The target is a VOC domain-containing protein from Bacillaceae.

Target sequence: MAFKIELFVIDLHQSIHFYQEILGCSLMKQGENSALFKNEDTFLLLTGESILDEDHYFKKRNLANKGVGVELILSVDDVNDHYEQITKVALGVIESPIKHQSWGATDFRVIDPDGYYIRLTSKG

Starting nanobody, numbered sequentially along the chain: EVQLVESGGGLVQPGGSLTLSCAASGFTFSDYHMAWYRQAPGKKRELVAGILVNGGPVYMDSVKGRFTISRDNAKNSVYLQMNSLRAEDTAVYYCAAVPPRDYGISLDLYYWGQGTLVTVSS

This is the structural model for those sequences.
Amino acid sequence: MAFKIELFVIDLHQSIHFYQEILGCSLMKQGENSALFKNEDTFLLLTGESILDEDHYFKKRNLANKGVGVELILSVDDVNDHYEQITKVALGVIESPIKHQSWGATDFRVIDPDGYYIRLTSKG
Amino acid sequence: EVQLVESGGGLVQPGGSLTLSCAASGFTFSDYHMAWYRQAPGKKRELVAGILVNGGPVYMDSVKGRFTISRDNAKNSVYLQMNSLRAEDTAVYYCAAVPPRDYGISLDLYYWGQGTLVTVSS
Repeated sequence: MAFKIELFVIDLHQSIHFYQEILGCSLMKQGENSALFKNEDTFLLLTGESILDEDHYFKKRNLANKGVGVELILSVDDVNDHYEQITKVALGVIESPIKHQSWGATDFRVIDPDGYYIRLTSKG
Repeated sequence: EVQLVESGGGLVQPGGSLTLSCAASGFTFSDYHMAWYRQAPGKKRELVAGILVNGGPVYMDSVKGRFTISRDNAKNSVYLQMNSLRAEDTAVYYCAAVPPRDYGISLDLYYWGQGTLVTVSS
């Protein structure tokens, strides 16, 4: 049993730039209306929301509230290095600054172009 | 109209201190991340410090421990306390406002002040 996460996005090219260049995710395949990222054994599919017709479940639920109640967690090798690089080029994506947690993890939080919430955290 | 007005720049000796202020108008200040950037002659504009809507500060390594950013939402103002100043801190300092829901990829989309000059010289 495996998970693949699909995110519906307003501007596919902007979202590809965010995940590839800002977060450092690995683009595996790009189609006309989609992009597939693979990092280790996980998959993230970005899909342009323009393919959704007016009767689609997500259209009816108002896409302005994307990802409510969901947090994407990205474990990275060097969370401090990621934080420094992202703050230098894209301060506006930072929702919560880097913090050393009492249980030993170090994390920070960003918001993607569509409002999806992401925590970048140390491995281990 | 959005306006950001910096003040507090000047000439100071190495090891000295300055407080920069930025007064903001034309937007809902409490909804914006605020930041200080600086630009030295012949160099690109670089982030110095940011302060998130929740009050959380962000600092570049070169100023961490020496500079303190703060905001006062009641006065629509952001401040940069600069201590232990060095010659390398000489630059024009710019106040910036990060529009809400600008998912942060381009500095061209930020609102900018006109800048205040800080000179650190013997």

All structures and binding outcomes here are computed predictions, not assay results.

Trial 1 tested H33->W + A35->R + G56->W + I105->Y, and the variant came out far behind the starting design in the prediction. The binder's H33, in CDR1, had rested on target G92 and hydrogen-bonded to the backbone of target I94, while the other three positions only grazed the surface. The variant could not be placed reliably. Four bulkier side chains may have crowded the interface, but none can be singled out.

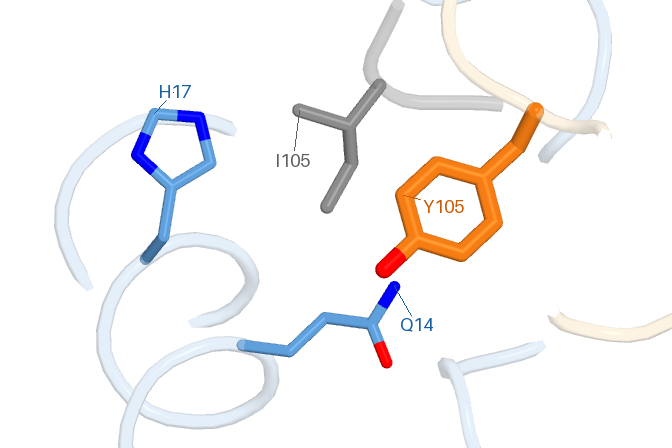
I105->Y near target Q14 and H17, with the old side chain in gray, the new one in orange and target residues in blue. Throughout, dashed lines are the polar contacts of just the one model drawn; the text goes by what most predictions agree on, which may be fewer bonds.

Trial 2 made one mutation to the starting design, L52->S, and predicted affinity was much lower. This CDR2 leucine had lain against target I94 and P97, and without it no dependable binding pose emerged. Serine is probably too small and polar to cover that hydrophobic patch.

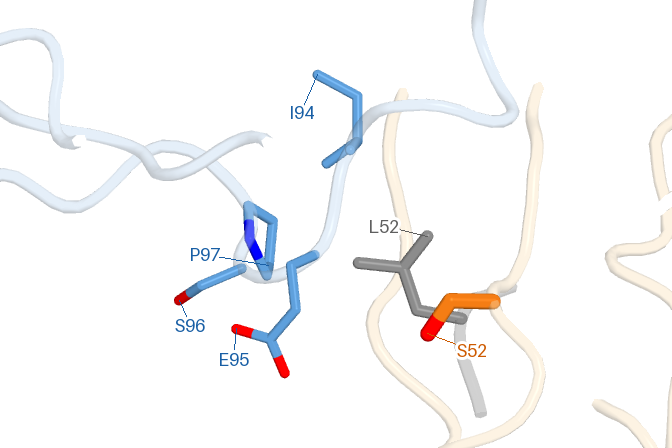
L52->S beside target I94, E95, S96 and P97.

With V58->I in trial 3, the modelled interaction got stronger. Valine at this CDR2 position had touched target T87 and L91. Isoleucine kept T87 and traded L91 for Y83 and I94, so its extra carbon seems to help it span the gap between the target's helix and loop. In CDR3, the binder's R101 also gained a backbone hydrogen bond with target G92 and contact with target I111. This became the working design.

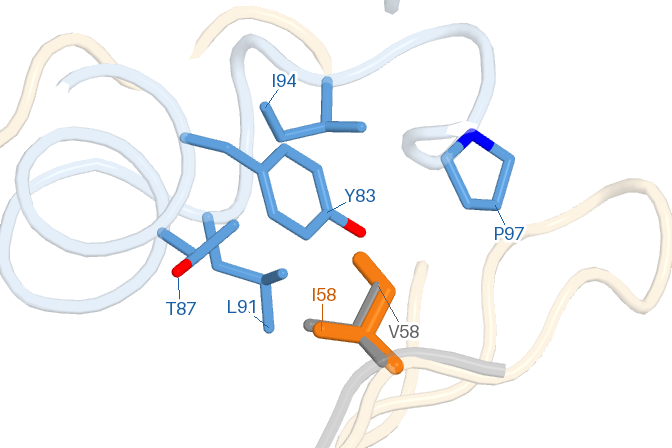
V58->I among target Y83, T87, L91, I94 and P97.

Trial 4 changed CDR3 with Y103->G + G104->Q + I105->L + Y110->W, which lowered predicted affinity. The binder's Y103 had nestled among target Q14, F18, V93 and P113, whereas glycine only brushed D114 and G115. Binder position 105 lost its contact with target H17, and neither Q104 nor W110 settled on the target. Losing the aromatic ring is a plausible cause, though it was not tested alone. New contacts from the binder's R101 to target D112 and P113 did not compensate.

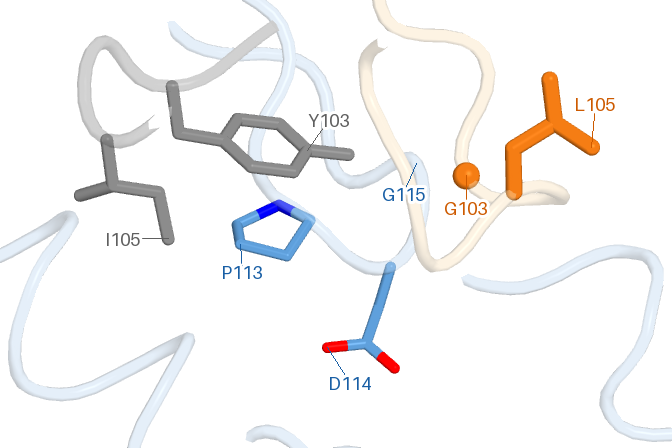
Y103->G and I105->L, with target P113, D114 and G115.

In trial 5, H33->L + G50->Y + P99->H + Y103->Q made the modelled interaction far weaker. There was no trustworthy pose to inspect. Leucine cannot reproduce the hydrogen bond from the binder's H33 to target I94, and glutamine lacks the broad ring of Y103. Either loss could matter, as could the added bulk at binder positions 50 and 99, near target L91 and G92.

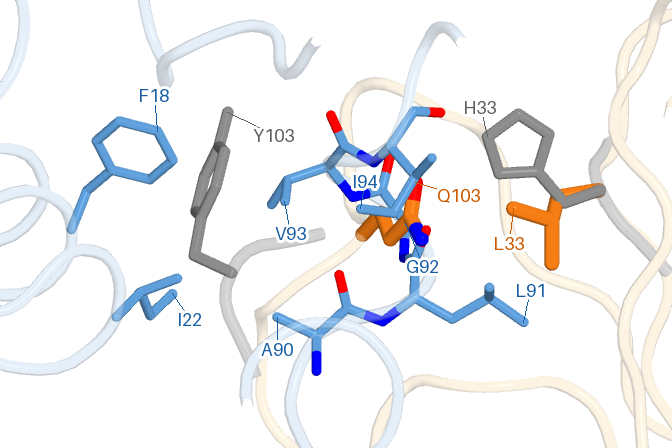
Y103->Q and H33->L overlaid on the earlier pose, with target F18, I22 and A90 through I94.

Trial 6, L52->T + I58->L + P100->N + I105->A, fell far behind in the prediction. It altered both CDR2 residues that leaned on target I94 and shortened the CDR3 side chain touching target H17, leaving the binding geometry uncertain. A small polar residue at binder position 52 echoes trial 2, so this result says little about whether leucine alone would work at 58.

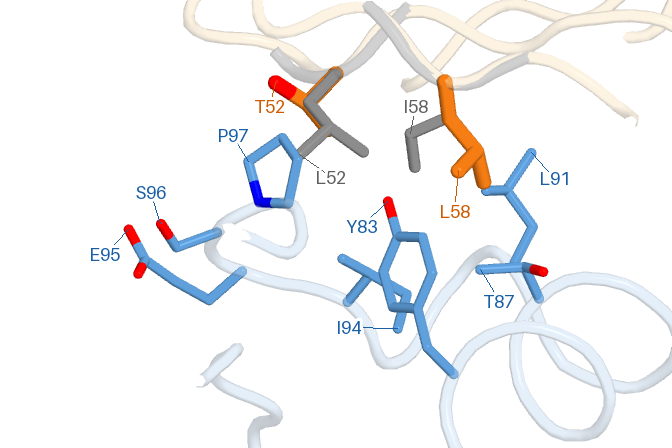
I58->L and L52->T overlaid on the earlier pose, with target Y83, T87, L91 and I94 through P97.

For trial 7, the mutations were G56->F + I58->Q + Y103->I + G104->M, and predicted affinity dropped sharply. No convincing complex formed. The binder's I58 had given way to a polar residue and Y103 had lost its ring, potentially disturbing two separate hydrophobic contacts. Replacing two glycines may also have restricted the shapes its loops could take.

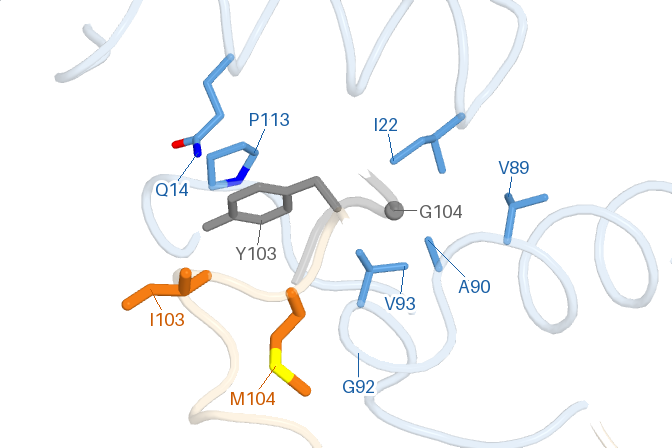
Y103->I and G104->M overlaid on the earlier pose, with target residues including Q14, I22, V93 and P113.

Trial 8 tried L109->Y, and the modelled interaction weakened. Neither residue at this CDR3 position made lasting contact with the target, and the binder's I105 actually gained contact with target Q14. The contacts do not explain the decline.

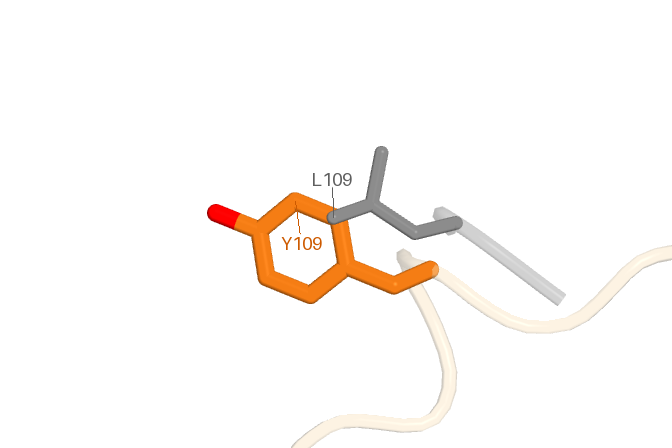
L109->Y, with no target residue near enough to draw.

I58->H, in trial 9, left predicted affinity far lower. Isoleucine had fitted against target Y83, T87 and I94, but the histidine variant had no reliable pose. Taken with the valine result, this suggests that the site prefers a branched hydrophobic side chain with enough reach, and accommodates a flat polar ring poorly.

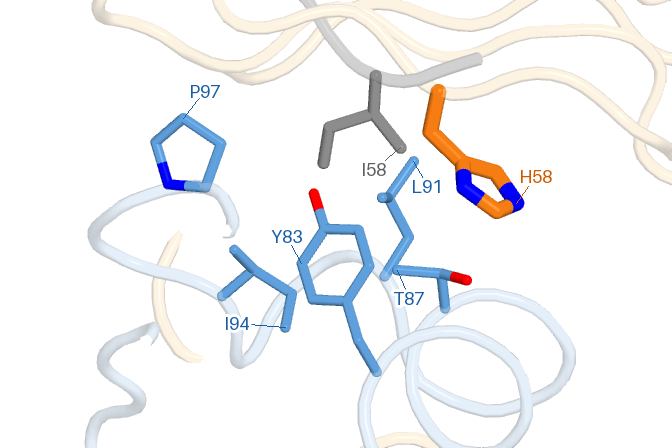
I58->H beside target Y83, T87, L91, I94 and P97.

Trial 10 introduced R101->Y and came out ahead in the prediction. Tyrosine preserved the backbone-to-backbone hydrogen bond with target G92 and the contact with I111. It gave up arginine's hydrogen bond to the backbone of target P113 but lay against E95, while the binder's Y103 gained a hydrogen bond to target H17. The ring may have helped seat CDR3. The mutation joined V58->I in the working design.

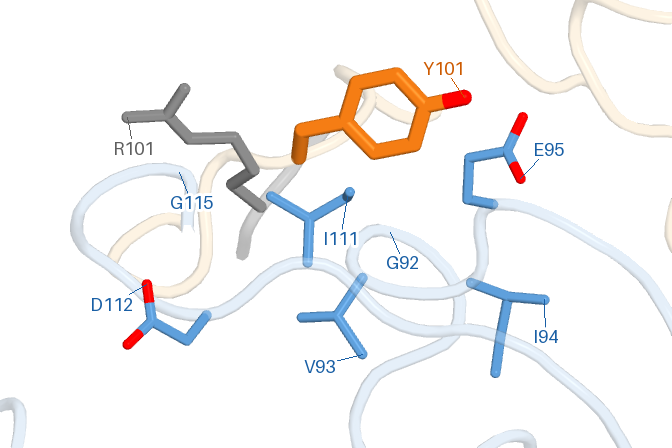
R101->Y with target G92 through E95, I111, D112 and G115.

Trial 11 combined P57->A + Y101->R + L107->R + L109->Y, and predicted affinity was lower. The binder's R101 resumed its former contacts, and R107 hydrogen-bonded to the backbone of target K88. However, the hydrogen bonds from binder H33 to target I94 and from binder Y103 to target H17 disappeared, as did L52's contact with target S96. Undoing trial 10 and repeating trial 8's mutation could both have contributed.

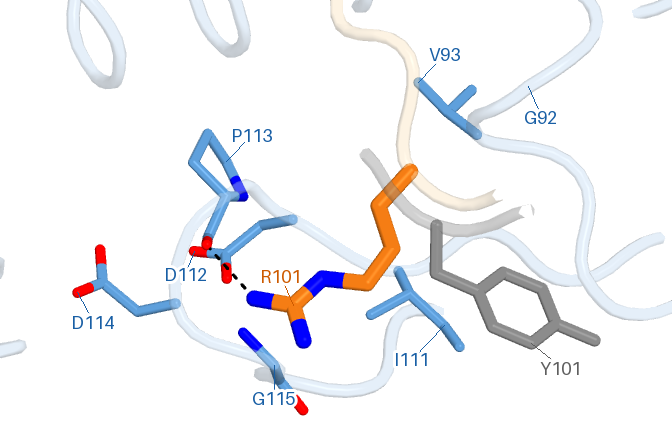
Y101->R with target G92, V93 and I111 through G115.

Trial 12 took L107->R alone, leaving the modelled interaction essentially unchanged. Arginine again reached the backbone of target K88, where leucine had made no stable contact. Binder V98 and I105 picked up target L91 and H17 respectively, while binder Y103 lost target V93. An added hydrogen bond may yield little when it merely replaces one to water. The mutation was not kept.

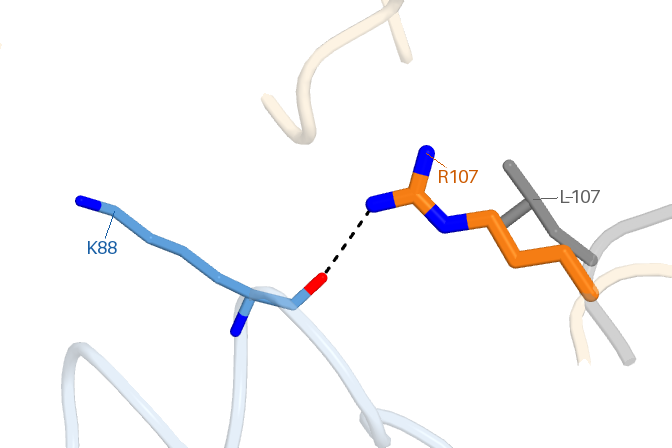
L107->R beside target K88.

Trial 13 repeated L109->Y, now in the working design carrying Y101, and it came out behind in the prediction. Once more, neither side chain engaged the target. An effect on the shape of CDR3 is possible, but the contacts offer no explanation.

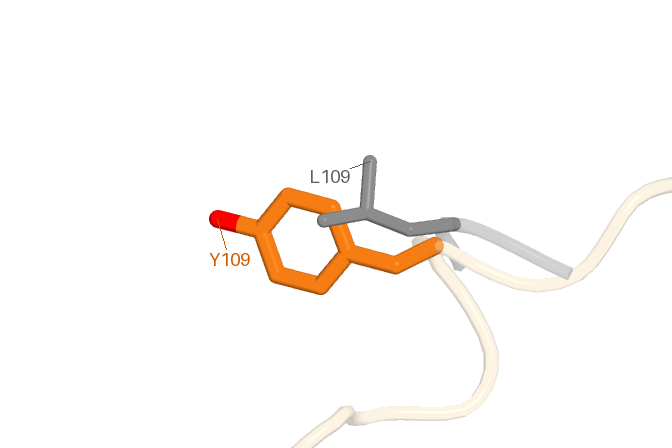
L109->Y, with no target residue within drawing distance.

With H33->E + N54->I + Y103->M + G104->S in trial 14, the modelled interaction became much weaker. The binder's H33 and N54 had hydrogen-bonded to the target backbone at I94 and E95, and Y103 had sat among target Q14, F18, I22, V93 and P113. Replacing all three probably removed too much support, although without a credible pose their roles cannot be separated.

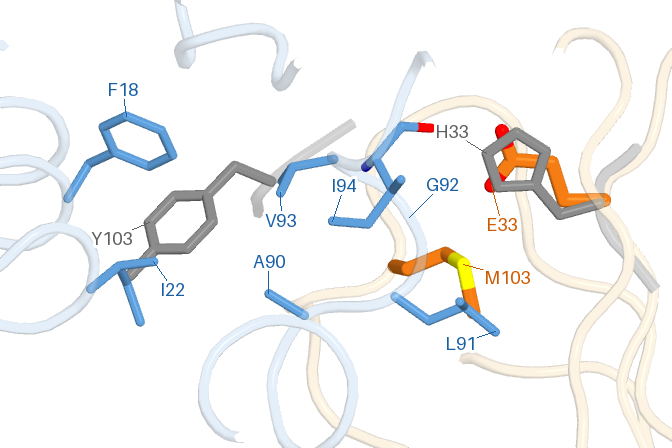
Y103->M and H33->E overlaid on the earlier pose, with target F18, I22 and A90 through I94.

Trial 15 applied P100->V + Y101->R + D102->G + G104->I, and predicted affinity rose. The new residues did little directly: V100 and G102 skimmed target G92 and Q14, and R101 and I104 held no persistent contact. Elsewhere, binder H33 and V98 closed onto target L91, and binder Y103 gained a hydrogen bond to the backbone of target F18 while losing contact with I22. The mutations may have reshaped CDR3 to their neighbours' benefit, and all four entered the working design together.

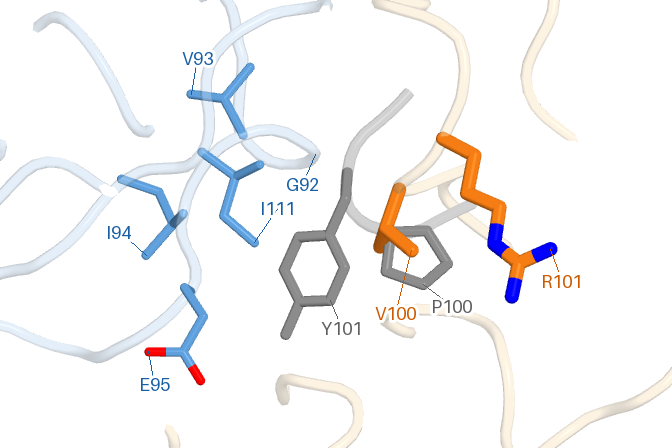
Y101->R and P100->V with target G92 through E95 and I111.

In trial 16, V98->W put the variant far behind in the prediction. Tryptophan kept valine's contact with target L91 and extended to G92, but the binder's H33 lost both of those residues and its hydrogen bond to target I94. The large ring apparently displaced the histidine, a cost that new contacts from binder L47, I58 and Y103 did not offset.

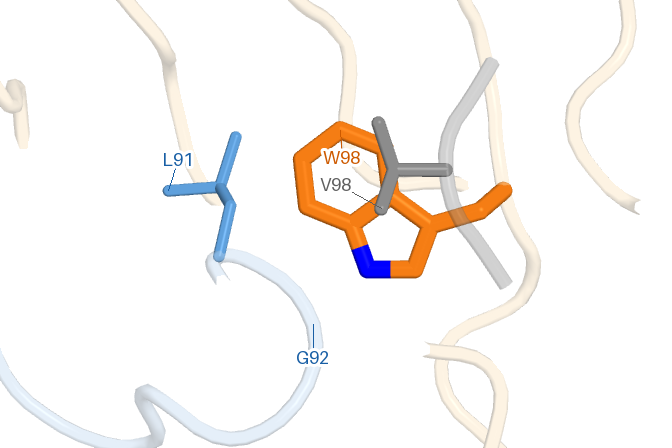
V98->W beside target L91 and G92.

The best design was the one from trial 15, with far higher predicted affinity than the start. It carried V58->I + P100->V + D102->G + G104->I, with position 101 back at its original arginine.

Final sequence: EVQLVESGGGLVQPGGSLTLSCAASGFTFSDYHMAWYRQAPGKKRELVAGILVNGGPIYMDSVKGRFTISRDNAKNSVYLQMNSLRAEDTAVYYCAAVPVRGYIISLDLYYWGQGTLVTVSS

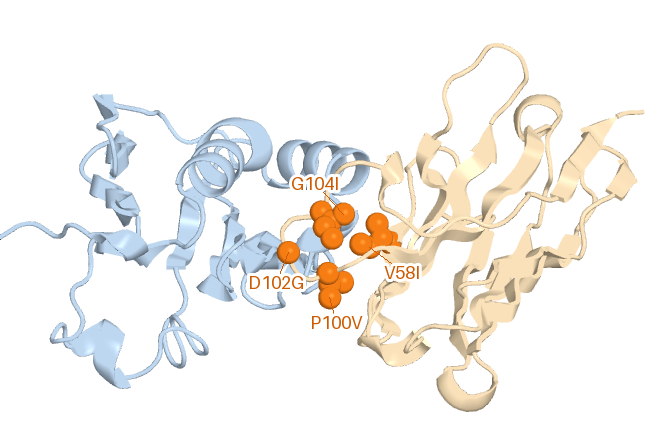
The final complex, with the target in pale blue, the binder in pale orange and side chains that differ from the start as orange spheres.

The predictions favor a binder that grips the target's stretch from L91 to P97. That means histidine at binder position 33, against target L91 and G92 and bonded to the I94 backbone, with a compact valine at 98 to leave it room. In CDR2, they favor leucine at 52 over target I94, S96 and P97, and isoleucine at 58 against target Y83, T87 and I94. Asparagine at 54, bonded to the target's E95 backbone, and tyrosine at 103, beside target H17, F18 and V93, also look worth keeping, though neither was mutated alone.

The CDR3 residues around Y103 offer more freedom, and the preferred side chain at 101 may depend on its neighbours. The changes to avoid, by these predictions, are polar replacements at 52 or 58, a bulky ring at 98 and tyrosine at 109.